Substitutions in a nanobody against an IPT/TIG domain-containing protein

The target is an IPT/TIG domain-containing protein from a Deltaproteobacteria bacterium, possibly just one domain of it: MIRAGVSAMLGIASVTLASCTDDGGPRLHAATPASSVAGGMTVLTGTRLCGESGNCATAGGAVRIGLDDAVQANITMYSDTSAEIRIPTVTPVGPTSIVLTVNEKASNTLAFEILPP

The starting binder is a 124-residue nanobody (VHH): QVQLVESGGGLVQAGGSLRLSCAASRRTDGIQEMAWFRQAPGKEREFVAKINWIEGETTYGDSVKGRFTISRDKGKNTVYLQMDSLKPEDTAVYYCAARPVVRESNSEEQYPYWGQGTQVTVSS

Co-folded model of the target and the binder:
């Protein structure tokens, strides 16, 4: 009896994963804390926050809070894996989302909440 | 990386006024703070003024408070330095600088991006 099962399987070709999914853009994993008042601070963690180069001196991220009426936050500490932001005092209270853009590539949206004063 | 080009320098008599401009290009969405510095002959580069690019908050060096005004036009990616009541001591090369973070320190080492400079000469 012959076990054929075998070997012709290229299929796991890691090829398919690498070429289909990586756009080189940033990714946000979490905000710590996940809520704050306007004017408060939070730390975003993620990957490629300074872009493909990872060189934050030559990259410039922009962090926006909100979808339709997004406000841009100040970045007060910045590395390829974390960014401390200051939430503008004009930011509306309530549930919102955060996006980081670097080298014209946007991150995933990250859920966040602006607390009442 | 961001490019900065200053303009508006020149010769002016004491008591006069001059307006400097600094146009930013390439990768300008990452600018968080812009500043003016100056360097007089034989002296170290001195902080003049800075502006929070996003919120518009300004900070001035002690020697120029009340006489100089920094402002920005986000639509033109340009920062300005209005210099009034000019004194011979204001004679210097004026440099535009930018950085991708907001920081309290005004040290020149904190700015990775610089323009070429524009000469301002204030005559007696």
């Amino acid at each position: 009896m012959i076990r054929a099962g075998v070997s012709a399987m290229l299929g796991i070709a890691s090829v398919t994963l690498a070429s289909c999914t990586d756009d080189g853009g940033p990714r946000l994993h979490a905000a710590t804390p996940a809520s704050s008042v306007a004017g408060g601070m939070t730390v975003l963690t993620g990957t490629r926050l300074c872009g493909e180069s990872g060189n934050c001196a030559t990259a410039g991220g922009a962090v926006r809070i909100g979808l339709d009426d997004a406000v841009q936050a100040n970045i007060t500490m910045y590395s390829d894996t974390s960014a401390e932001i200051r939430i503008p005092t004009v930011t509306p209270v309530g549930p919102t989302s955060i996006v980081l853009t670097v080298n014209e590539k946007a991150s995933n949206t990250l859920a966040f909440e602006i607390l009442p004063p | 990386q961001v490019q900065l080009v200053e303009s508006g320098g020149g010769l002016v008599q004491a008591g006069g006024s001059l307006r400097l401009s600094c146009a930013a290009s390439r990768r300008t969405d990452g600018i968080q703070e812009m500043a003016w510095f100056r360097q007089a002959p034989g002296k170290e580069r001195e902080f003049v003024a800075k502006i929070n690019w996003i919120e518009g908050e300004t900070t001035y060096g002690d020697s120029v408070k009340g006489r100089f005004t920094i402002s920005r036009d986000k639509g033109k990616n340009t920062v300005y330095l209005q210099m009034d009541s000019l004194k011979p001591e204001d004679t210097a090369v004026y440099y535009c600088a930018a950085r991708p973070v907001v920081r309290e320190s005004n040290s020149e080492e904190q700015y990775p991006y610089w323009g070429q400079g524009t000469q301002v000469t204030v005559s007696s």

The site combines target strand residues A62, N74, I75, T76, Y78 and R86 with loop residues C56 to G61, Q72, A73, P88 and N103. Numbering runs sequentially along each chain, with no antibody scheme. All structures and binding effects here are computed, and none has been measured.

At the start, the binder's CDR1 hydrogen-bonds to target N103 through R27, while Q32 lies against target N74 and I75 and bonds to the I75 backbone. In CDR2, N52 hydrogen-bonds to target N74, and I54 rests on Q72 and N74. In CDR3, V101 touches target Y78, V102 pairs its backbone with that of I75, and Y113 reaches A57 and T58.

1. With Y113L in CDR3, predicted binding is better than that of the starting design. The tyrosine hydrogen-bonds to the backbone of target A57 and leans on T58, whereas leucine makes no lasting contact. Binder R27 also loses its bond to target N103. The contacts don't explain the gain, but they suggest that neither bond is essential. Y113L is carried forward.

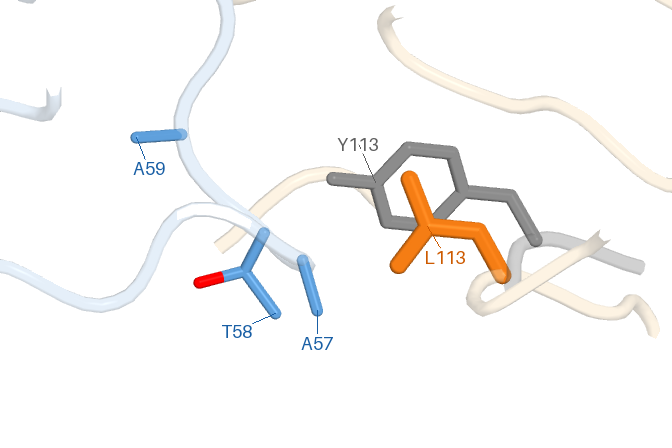
Y113L near target A57, T58 and A59, with the old side chain in gray, the new one in orange and target residues in blue. Throughout, dashed lines are the polar contacts of just the one model drawn; the discussion ignores those that don't recur across predictions.

2. P112A, next door, strengthens predicted binding over the best design so far. Proline and alanine both sit against target A57, so no new contact accounts for this. Opening the proline ring frees the backbone, which may let the end of CDR3 settle more comfortably. The substitution is kept.

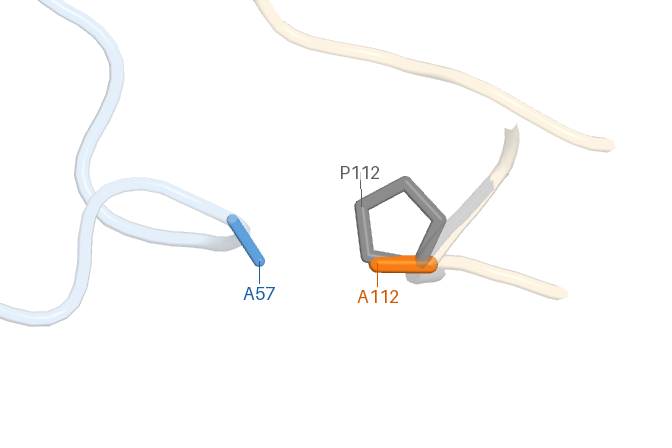
P112A beside target A57.

3. The D29L mutant, changed in CDR1, is predicted to bind far more weakly than the best design so far. The aspartate only grazes target G61, A62, R64 and Q72, and the leucine mutant has a backbone hydrogen bond to Q72. That hardly explains such a drop. Possibly the negative charge near target R64 is useful, or leucine is poorly suited to these polar neighbors. D29 stays.

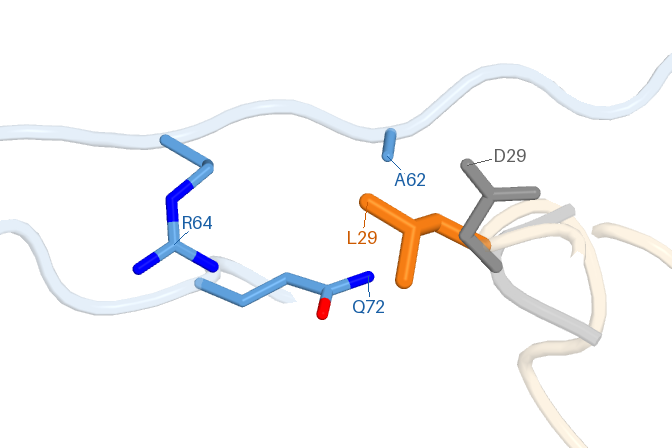
D29L with target A62, R64 and Q72.

4. Relative to the best design so far, P100N and L113F together make the nanobody a better predicted binder. P100 rests on target A57 and Y78. Asparagine keeps the Y78 contact and hydrogen-bonds to the backbone of target C56 and A59, a good job for a small amide facing a loop. F113 picks up contact with target T58, which leucine lacks, while binder A112 loses touch with A57. Both substitutions are carried forward, though this mutant can't divide the credit between them.

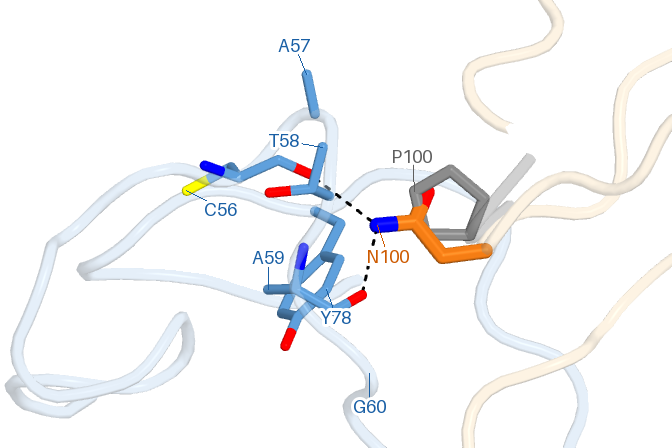
P100N with target C56 to G60 and Y78.

5. G30V in CDR1 seems to hurt predicted binding. The glycine just brushes target G60 and G61, and valine presses against G60. More contact is evidently no help here: a side chain may crowd the target loop, or CDR1 may need a backbone shape that glycine adopts easily. G30 stays.

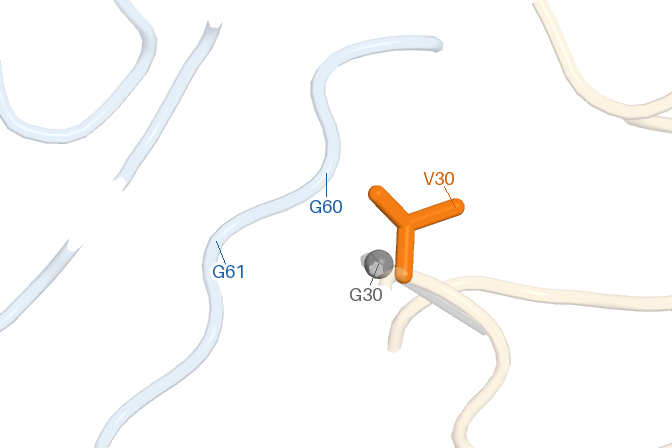
G30V facing target G60 and G61.

6. With N100G and Q110S, both in CDR3, predicted binding is worse than that of the best design so far. Glycine gives up the hydrogen bonds to target C56 and A59 and only skims I75 and Y78. Binder V101 also loses its contact with target I75. Neither residue at 110 holds a steady contact, so losing the asparagine is the likelier cause, although it isn't tested alone. Neither substitution is kept.

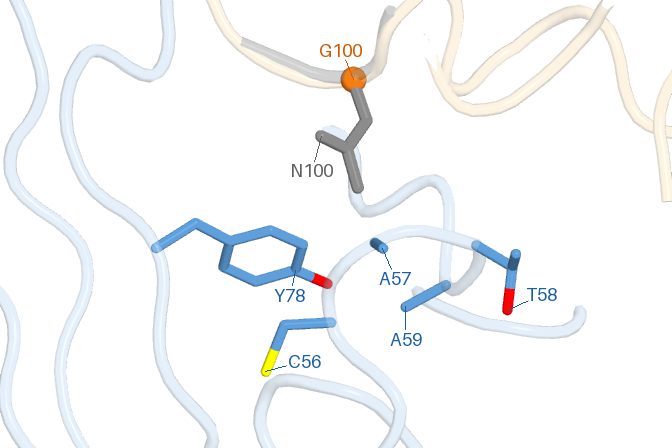
N100G with target C56 to A59 and Y78.

7. Q32Y in CDR1 greatly weakens predicted binding. In the best design so far, glutamine lies along target N74 and I75, hydrogen-bonding to N74 and to the I75 backbone. The tyrosine mutant can't be placed reliably on the target, so its contacts are unknown. A rigid ring probably fits neither the space nor the bonding pattern of the slim, flexible amide. Q32 stays.

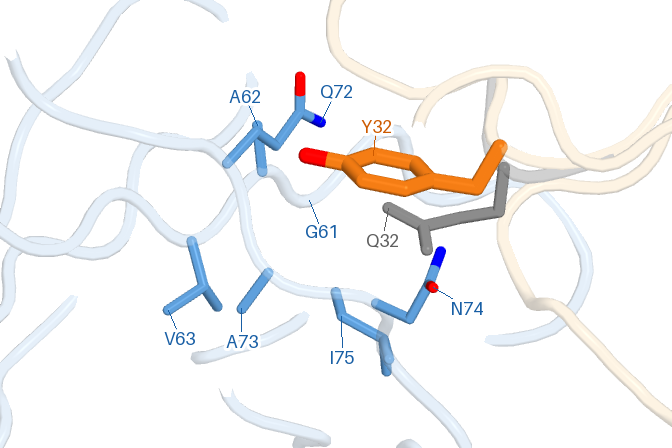
Q32Y laid onto the earlier design's pose, with target G61 to V63 and Q72 to I75.

8. Set against the best design so far, the R103P mutant in CDR3 is predicted to bind more weakly. Arginine and proline both make only glancing contact with target T76, so the contacts don't account for it. Proline restricts the backbone and removes its NH, which could strain the loop right beside binder V102. The lost charge might matter too. R103 stays.

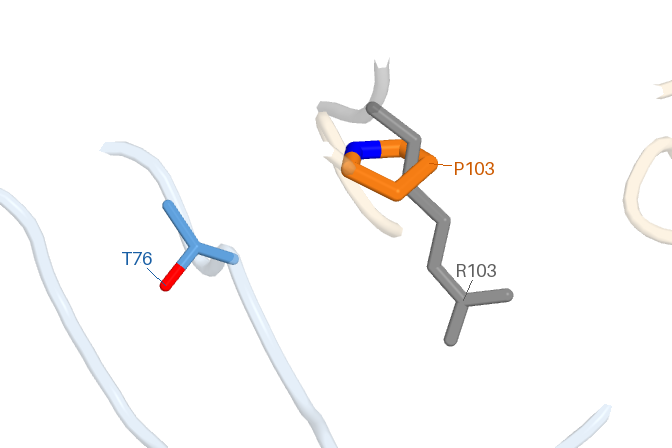
R103P near target T76.

9. V101G makes the nanobody a much poorer predicted binder than the best design so far. The valine nestles against target I75 and Y78, a hydrophobic patch well suited to a branched nonpolar side chain. With glycine, the modelled binding position becomes uncertain. The likely costs are an uncovered patch and a floppier CDR3. V101 stays.

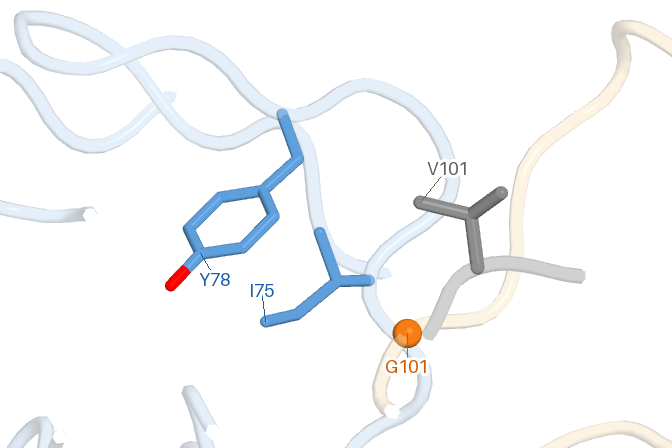
V101G with target I75 and Y78.

10. The combination of R27S and F113H seems to hurt predicted binding. By now binder R27 has only a marginal contact with target N103, and serine has nothing steady. Histidine lies on target T58 just as phenylalanine does. A more polar ring at 113 could be the problem, but so could losing the arginine, and the two can't be separated. Both substitutions are dropped.

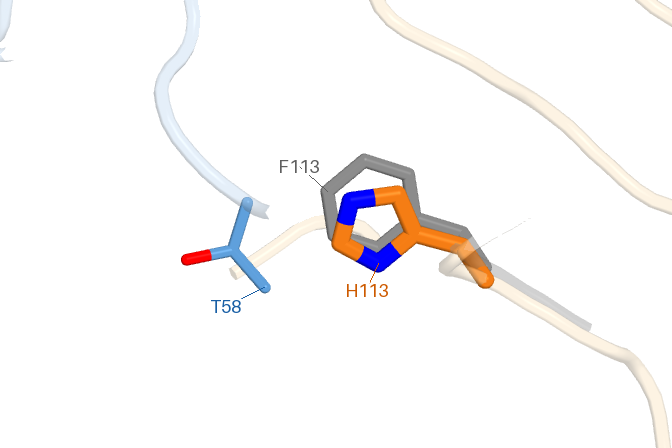
F113H beside target T58.

11. With G30S, predicted binding is worse than that of the best design so far. Like valine, serine turns glycine's light touch on the target loop into firmer contact with G60. Since a small polar side chain and a branched nonpolar one both lose, the issue is probably room or backbone shape rather than polarity. G30 stays.

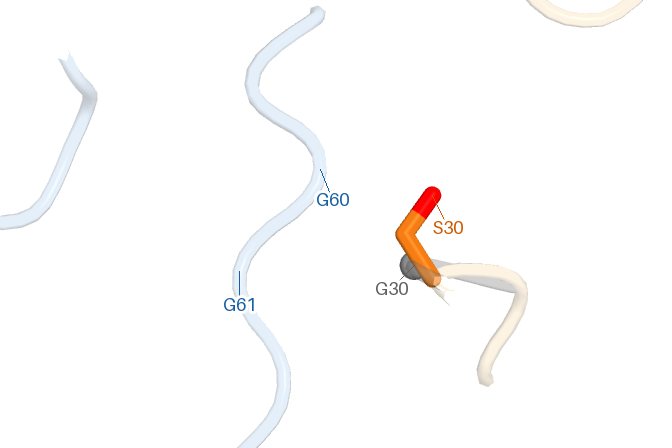
G30S facing target G60 and G61.

12. V102G in CDR3 sharply weakens predicted binding. The valine rests on target N74 while its backbone hydrogen-bonds to that of I75, much as neighboring strands pair. The glycine mutant yields no trustworthy placement. Glycine could in principle make the same backbone bond, so the side chain presumably matters by covering N74 or keeping this stretch extended. V102 stays.

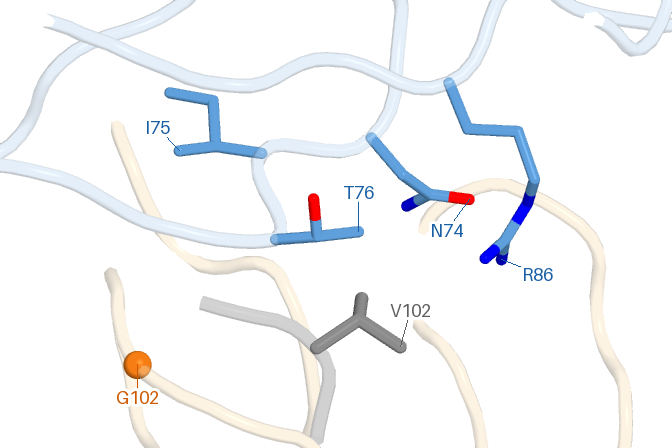
V102G laid onto the earlier design's pose, with target N74, I75, T76 and R86.

13. The V102M mutant and the best design so far are predicted to bind about equally. Methionine preserves the N74 contact and the backbone pairing with target I75, and also reaches T76 and R86. Binder V101 gains contact with target T76 and M77. The wider footprint brings no net benefit, perhaps because a flexible side chain costs more to hold still. Taken with V102G, this suggests that the position needs some bulk but tolerates different shapes. Valine is retained.

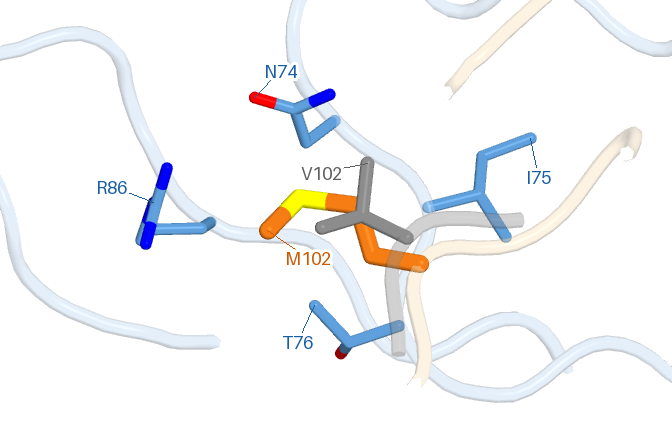
V102M with target N74, I75, T76 and R86.

14. Relative to the best design so far, F113Y makes the nanobody a poorer predicted binder. It restores the starting residue, which keeps the ring against target T58 and adds a hydrogen bond to the T58 backbone. That bond may not repay the cost of pulling water off the hydroxyl, an idea that also fits leucine's earlier advantage over tyrosine. F113 stays.

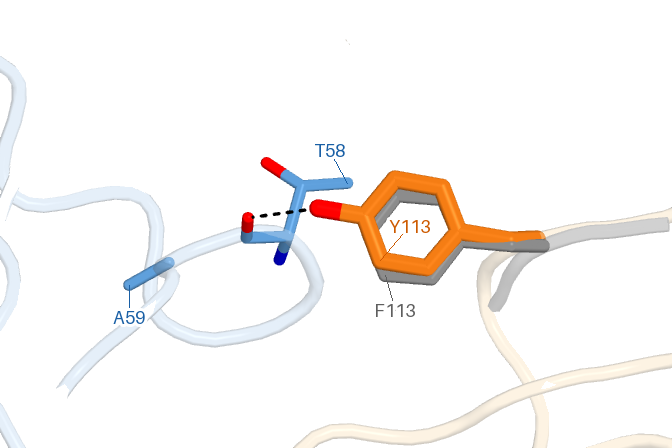
F113Y with target T58 and A59.

15. N52Y in CDR2 seems to hurt predicted binding badly. The asparagine hydrogen-bonds to target N74, a natural pairing because amides both donate and accept. No dependable complex emerges for the tyrosine mutant. With binder Q32, I54 and V102 also gathered around target N74, there is probably little room for a ring. N52 stays.

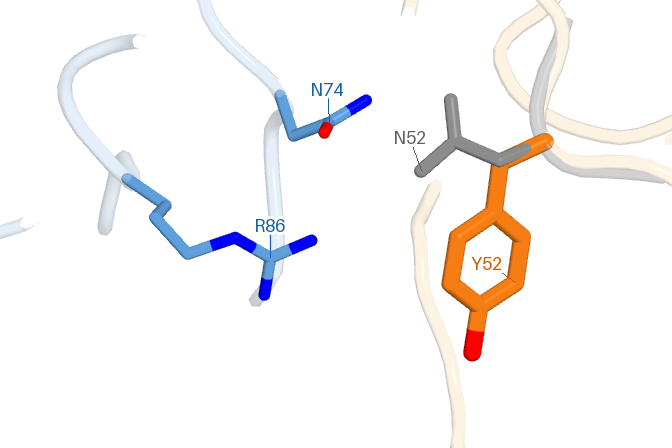
N52Y laid onto the earlier design's pose, with target N74 and R86.

16. With F113I, predicted binding is on par with that of the best design so far. Isoleucine loses the steady contact with target T58, while binder D29 gains a salt bridge to target R64. These changes may offset each other, or the T58 contact may simply be worth little. Either way, an aromatic ring looks optional at 113. Phenylalanine is retained.

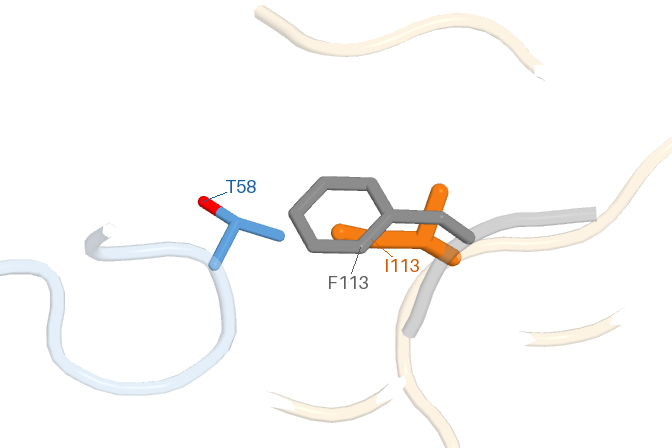
F113I near target T58.

The best design overall is the mutant from paragraph 4. It differs from the start by P100N, P112A and Y113F, and is predicted to bind far better, with a confidently modelled interface.

Its sequence is: QVQLVESGGGLVQAGGSLRLSCAASRRTDGIQEMAWFRQAPGKEREFVAKINWIEGETTYGDSVKGRFTISRDKGKNTVYLQMDSLKPEDTAVYYCAARNVVRESNSEEQYAFWGQGTQVTVSS

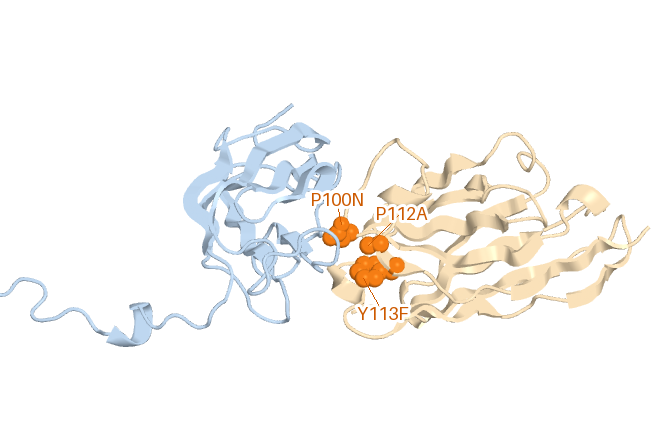
The whole final complex, with the target in pale blue, the binder in pale orange and the side chains that differ from the start as orange spheres.

The predictions favor a binder built around target N74, I75 and Y78. On the binder, that means amides at Q32 and N52 to hydrogen-bond with N74, a nonpolar V101 against I75 and Y78, and valine or methionine at 102 with its backbone paired to I75. Binder I54 covers target Q72 and N74, though it is never varied. Asparagine at 100 appears to suit the target's C56 and A59 backbone, with the caveat that this position is only changed alongside another.

Around that core, the predictions favor aspartate at binder position 29, glycine at 30, alanine over proline at 112, and a nonpolar residue such as phenylalanine or isoleucine at 113. They disfavor tyrosine at 32, 52 or 113, glycine at 101 or 102, leucine at 29, valine or serine at 30, and proline at 103. An added contact or hydrogen bond does not by itself improve predicted binding to this target.